The target is a DUF424 family protein from Methanogenium, possibly a single domain of it.

Target sequence: MYMKIHRYSGVGHIVAVCDTELLNTTLTDEDLTIHVNEGFYGTTQCTDDEVKDAIMHASNCNLIGKKAIRIAIECGILDKNGYMMIGDVPHAQIYRT

Starting nanobody, numbered sequentially along the chain: QVQLQESGGGLVQAGGSLRLSCAASGRGFEFFAFGWFRQAPGKEREFVAAIMPGGTFIYDADSVKGRFAISRDNAKNTVYLQMNSLKPEDTAVYYCAAIFFPFGLSDEDEYDYWGQGTQVTVSS

Predicted structure:
């Protein structure tokens, strides 16, 4: 999986996680056309354990793909119904304050 | 397709205030970040302000810092730009834009959807 940490002065950070096969692809649904941007998700591959560690210690997460979503549910940070579908691809945004 | 419609522009005296609205249609408003940009006559379009999903992270250009405030109301699918202490140099067409994967929020080339713009004219 690709992972990038976005740091925002004074407020916290976002951990962005993307399944490997999704980076730089275009997802199409009903009235959405969404490009999975490598600038946002990064190009650094991380292990499952590195991703688990990052999302469990983060205030905010942005997750896209079946593997990323499964890991977040298994870690207990995402409810099993707490994601949306973009076509066949699950996506979740988690904001914890 | 996501569609954005700005409103609230007009003519205002220097030192006055104006509030712009950006009504968004389409799916997933709460997952988008939004930005306001402006283009004065004969100038390139410039970044004004942006707001992240969740509403807690905001960014302002130095030229409007302390005078303009971006906000969002997810219940109304609407983004606002409160403009105070207006100056003649704030005269421009103001554009609302939306981005799904928030990266480079001050870079107009990163935004996925754009409104048509609303004219703001500040007289001396």
């Amino acid at each position: 999986m690709y992972m990038k940490i976005h740091r925002y002065s004074g407020v916290g950070h976002i951990v962005a996680v993307c399944d490997t096969e999704l980076l730089n692809t275009t997802l199409t649904d009903e009235d959405l056309t969404i490009h999975v941007n490598e600038g946002f998700y990064g190009t650094t591959q991380c292990t499952d354990d590195e991703v688990k560690d990052a999302i469990m210690h983060a205030s905010n997460c942005n997750l896209i793909g079946k593997k990323a979503i499964r890991i977040a549910i298994e870690c207990g940070i995402l409810d099993k119904n707490g994601y949306m579908m973009i076509g066949d691809v699950p996506h979740a945004q988690i904001y914890r304050t | 397709q996501v569609q954005l419609q700005e409103s609230g522009g007009g003519l205002v005296q220097a030192g006055g205030s104006l509030r712009l609205s950006c009504a968004a249609s389409g799916r997933g408003f709460e997952f988008f970040a939004f930005g306001w940009f402006r283009q004065a006559p004969g100038k390139e379009r410039e970044f004004v302000a942006a707001i992240m999903p969740g509403g807690t992270f905001i960014y302002d250009a130095d030229s409007v810092k302390g005078r303009f405030a971006i906000s969002r109301d997810n219940a109304k699918n609407t983004v606002y730009l409160q403009m105070n202490s207006l100056k003649p140099e704030d005269t421009a067409v103001y554009y609302c834009a939306a981005i799904f994967f928030p990266f480079g929020l001050s870079d107009e080339d990163e935004y996925d959807y754009w409104g048509q713009g609303t004219q703001v004219t500040v007289s001396s």

All structures and binding outcomes described here were predicted computationally, not measured.

The first variant, Y59W in the binder's CDR2, left predicted affinity essentially unchanged. Tyrosine had rested against target Y8, and the larger tryptophan did the same without finding another partner. The starting sequence remained the working design.

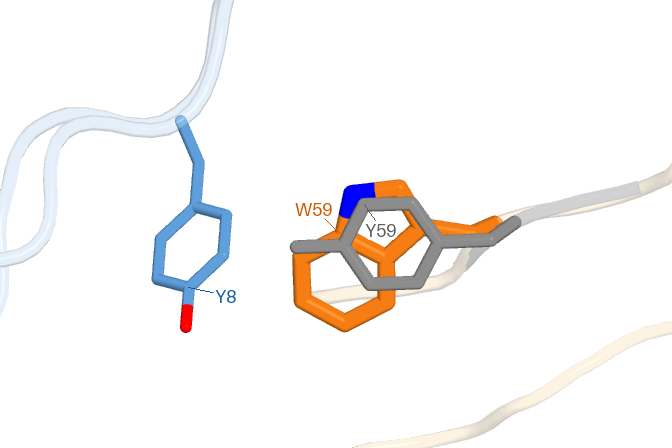
Y59W beside target Y8, with the old side chain in gray, the new one in orange and target residues in blue. Dashes in these pictures mark polar contacts in a single prediction; the text counts only contacts that most of the models share.

R27S+F31V+F103Y+Y113H was predicted to diminish binding sharply, and the complex could not be modelled reliably. Binder R27 had formed a salt bridge with target D29, while binder F31 had lain against target M84 and Q93. Serine has no charge and valine has less reach, so either could have mattered, but the four substitutions could not be judged separately.

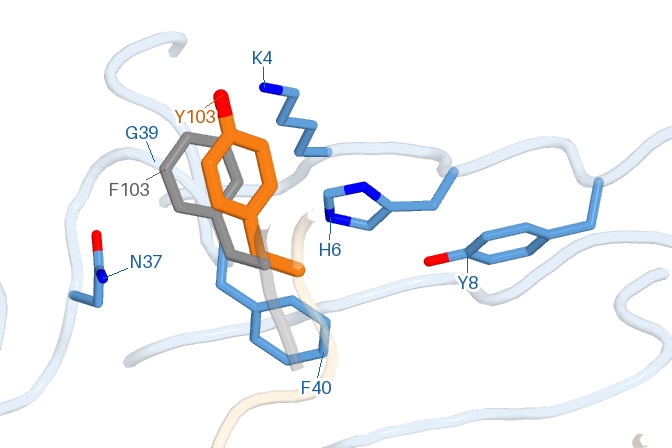
F103Y with target K4, H6, Y8, N37, G39 and F40.

Predicted affinity fell steeply with F32S+Y59F+F100A+F103P, which also gave no trustworthy binding mode. Three phenylalanine rings were removed: F32 from target L32, F100 from target I34, I86 and H91, and F103 from target G39 and F40. Losing so much nonpolar surface at once was a likely cause.

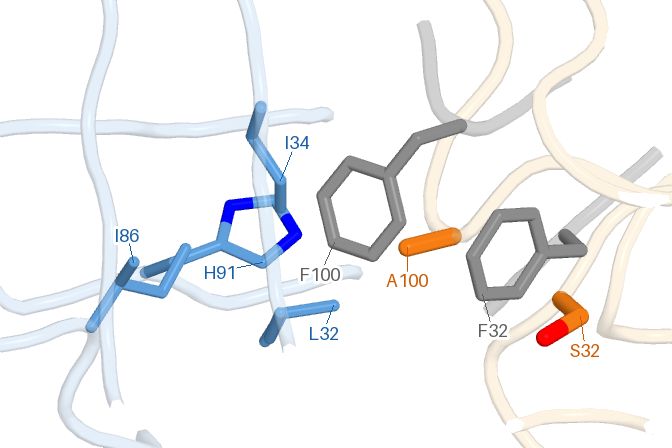
F100A and F32S with target L32, I34, I86 and H91.

G26L, in CDR1, was predicted to be harmless but brought no gain. Neither glycine nor leucine made lasting contact with the target, so the added hydrophobic group apparently had nothing to bury itself against.

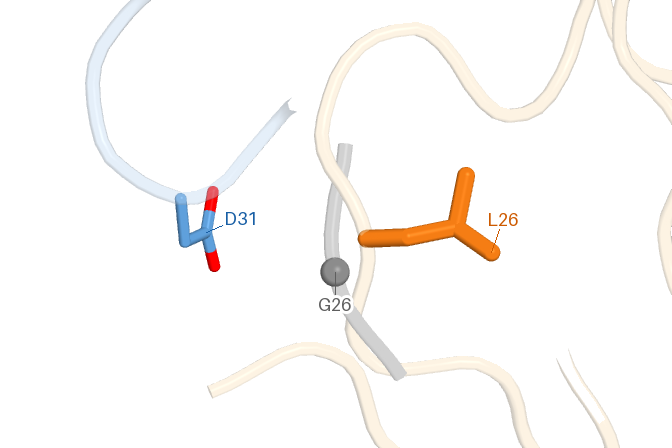
G26L near target D31.

P53M, in CDR2, was expected to reduce affinity. Methionine kept proline's contact with target Y95 and also reached target Q93, while binder R27 slipped off target L32. The contacts did not clearly explain the decline, though proline's rigid ring may have helped shape the loop.

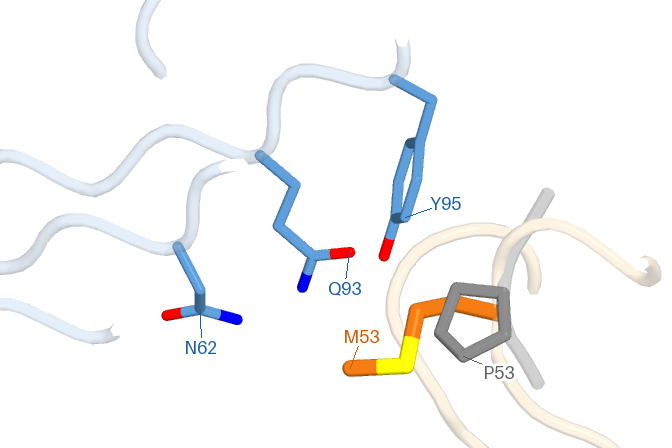
P53M with target N62, Q93 and Y95.

Next door, M52L made little difference to predicted binding. Methionine had only grazed target Y8 and I14, and leucine settled against Y8. This exchange of similarly sized nonpolar side chains was not carried forward.

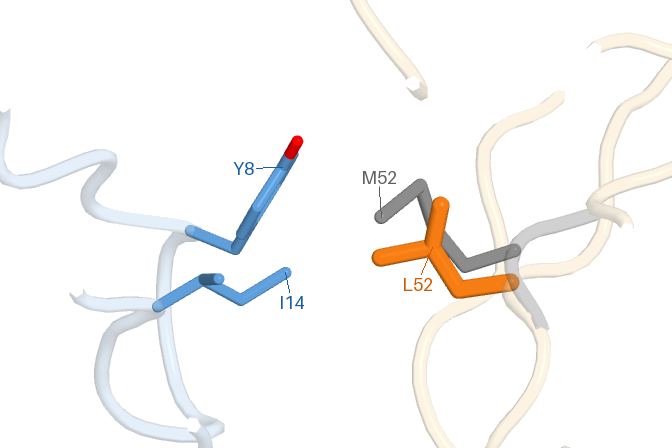
M52L with target Y8 and I14.

F31Y, in CDR1, likewise left predicted affinity level. Tyrosine preserved the packing against target M84 and Q93 and the backbone hydrogen bond to Q93, so the extra hydroxyl seemed easily accommodated. Binder R27 again lost contact with target L32, here without evident cost. The working design stayed the same.

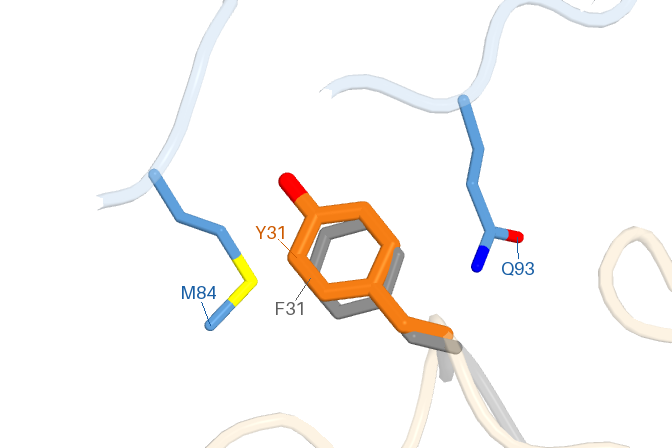
F31Y with target M84 and Q93.

F31Y+G54N+T56L+F103Y was expected to enhance affinity, and it became the working design. Both tyrosines kept the contacts of the phenylalanines they replaced. The new packing came in CDR2, where glycine and threonine had scarcely reached the target: N54 now leaned on target Y95, and L56 on target T97. F31Y had been neutral alone, which pointed toward the other three substitutions without singling out any of them.

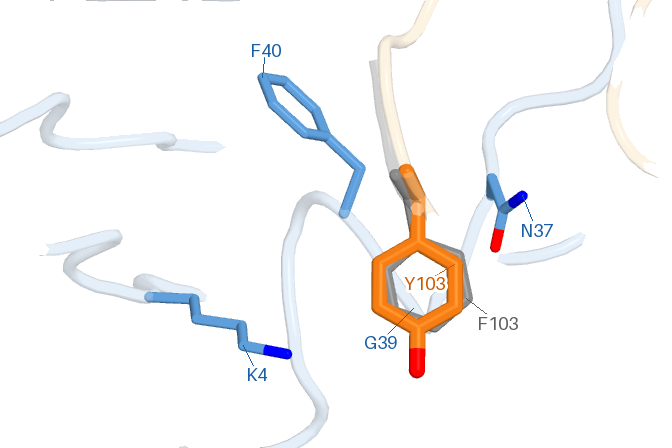
F103Y with target K4, N37, G39 and F40.

On this background, F32M in CDR1 was predicted to be harmful. Phenylalanine had sat against target L32, which methionine only brushed. Other contacts shifted both ways, with binder F101 gaining target H91 and binder F57 and Y59 losing target I14 and Y8, respectively. A flat, rigid ring probably suited this spot better than a flexible chain.

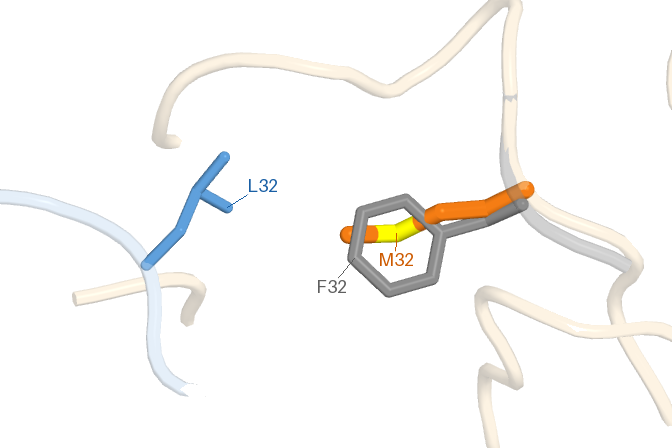
F32M beside target L32.

With R27L+F57E+Y103F+Y113H, predicted affinity dropped heavily and no dependable complex emerged. Leucine could not replace the salt bridge that binder R27 was then making with target D31, and glutamate put a charge where F57 had met the largely nonpolar target Y8, V11 and I14. Both were plausible liabilities. Y113H, shared with an earlier unfavorable variant, could not be cleared either.

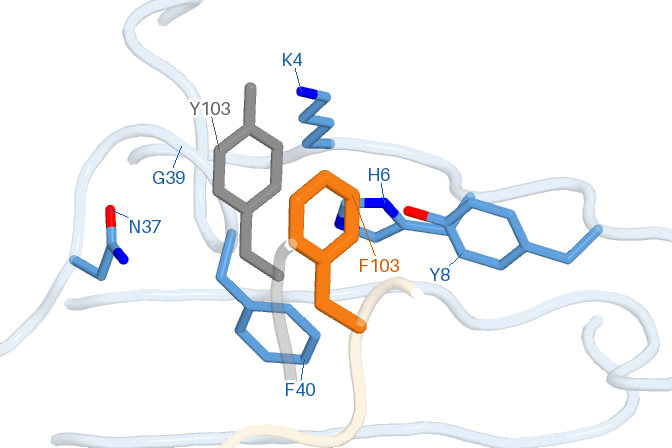
Y103F with target K4, H6, Y8, N37, G39 and F40.

F57L alone was predicted to boost binding greatly and entered the working design. Leucine stayed on target Y8 and V11 but gave up I14, and binder Y59 left target Y8. Far from the substitution, binder Q1 gained hydrogen bonds to the backbone of target D29 and E30 and packed against target L32. A smaller side chain that was still hydrophobic may have let the whole nanobody seat itself better.

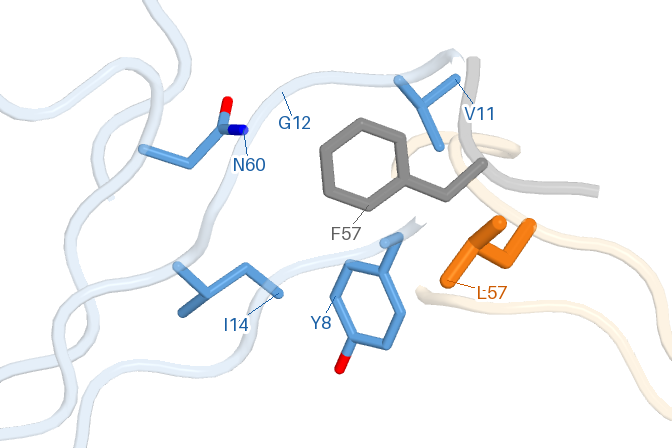
F57L with target Y8, V11, G12, I14 and N60.

F101Y, in CDR3, was expected to reduce affinity severely. Phenylalanine had nestled among target I34, H35, V36, F40, Y41 and I64, between strands and a helix. Tyrosine lost V36 and I64, and binder Q1 lost its recent contacts. The hydroxyl tolerated at binder position 31 was probably too bulky or too polar for this hydrophobic pocket.

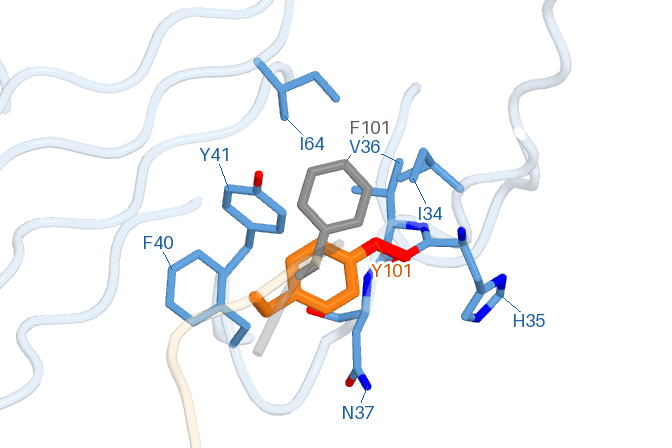
F101Y with target I34, H35, V36, N37, F40, Y41 and I64.

The neighboring substitution F100T also caused a large fall in predicted affinity, leaving the binder's placement uncertain. Small, polar threonine presumably could not cover target I34, I86 and H91 as the ring had. This single substitution showed the importance of F100, at which the earlier variant containing F100A had only hinted.

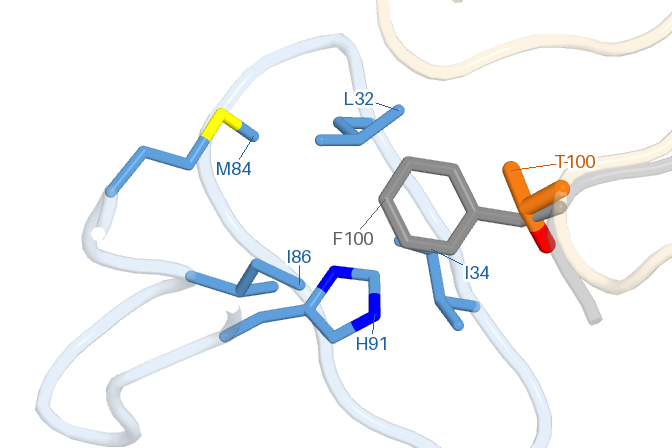
F100T with target L32, I34, M84, I86 and H91.

Predicted affinity rose with G28W, in CDR1, and the working design took it on. Glycine had made no consistent contact, whereas tryptophan spread across target D29, L32 and M84 and hydrogen-bonded to target D31. Its broad ring and hydrogen-bond donor seemed well matched to this partly greasy, partly acidic surface. Binder Q1 gave up its contacts with target D29, E30 and L32, but binder V2 paired backbones with target D31, and binder R27 gained a salt bridge to target E30.

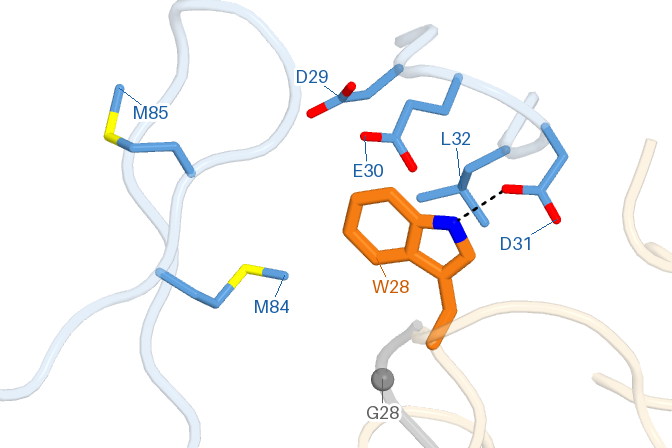
G28W with target D29, E30, D31, L32, M84 and M85.

P102V, in CDR3, was predicted to be very harmful. Proline had pressed against target F40, while valine made only glancing contact with F40 and Y8. Binder F101 also lost target H35 and V36, and binder Y31 lost its packing against target Q93. Proline therefore probably held the loop in a shape that positioned the neighboring ring in its pocket.

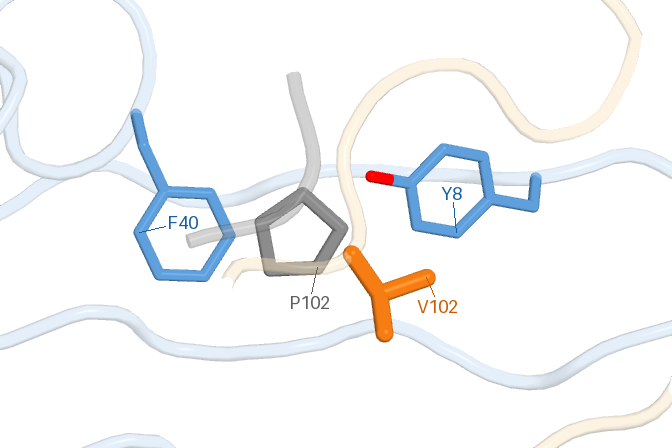
P102V with target Y8 and F40.

M52F+N54R+L57A+Y113Q was expected to reduce affinity by a wide margin. Binder F52 gained packing against target Y8 and I14, but A57 lost Y8 and hardly reached target V11. R54 still lay against target Y95, though without asparagine's hydrogen bond to that residue's backbone, and Q113 lost tyrosine's hydrogen bond to the backbone of target T33. These losses may together have outweighed the new packing, and the variant was set aside.

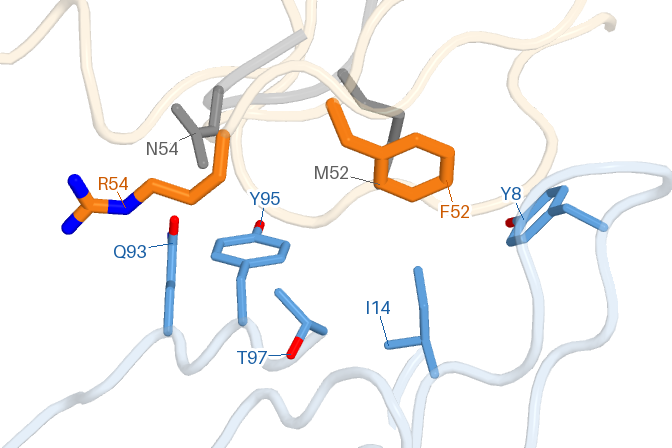
N54R and M52F with target Y8, I14, Q93, Y95 and T97.

The best design overall thus carried G28W+F31Y+G54N+T56L+F57L+F103Y. Its interface was modelled with confidence, and its predicted affinity was far above that of the starting nanobody.

Final sequence: QVQLQESGGGLVQAGGSLRLSCAASGRWFEYFAFGWFRQAPGKEREFVAAIMPNGLLIYDADSVKGRFAISRDNAKNTVYLQMNSLKPEDTAVYYCAAIFFPYGLSDEDEYDYWGQGTQVTVSS

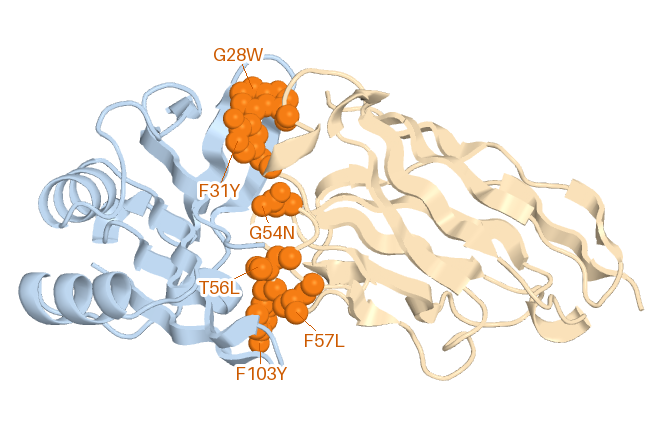
The whole final complex, with the target in pale blue, the binder in pale orange and side chains that differ from the start as orange spheres.

Taken together, the predictions favored a hydrophobic CDR3 anchor: F100 over target I34, I86 and H91, F101 in the pocket lined by target V36, F40, Y41 and I64, and P102 against target F40. An aromatic ring at binder position 103 accompanied them, although that position was never varied alone.

In CDR1, they favored tryptophan at 28, phenylalanine or tyrosine at 31, and phenylalanine at 32, together covering target L32, M84 and Q93. Keeping positively charged R27 beside the acidic target D29, E30 and D31 looked prudent, though it was only replaced in combinations. In CDR2, they favored proline at 53 and a medium-sized hydrophobic leucine at 57 against target Y8 and V11, with N54 and L56 near target Y95 supported only as part of a group.

The substitutions tried at binder positions 26, 52 and 59 offered no predicted gain on their own. The predictions argued against adding a hydroxyl at 101, giving up the rings at 32 or 100, and replacing the prolines at 53 or 102, and less directly against a charged or very small side chain at 57.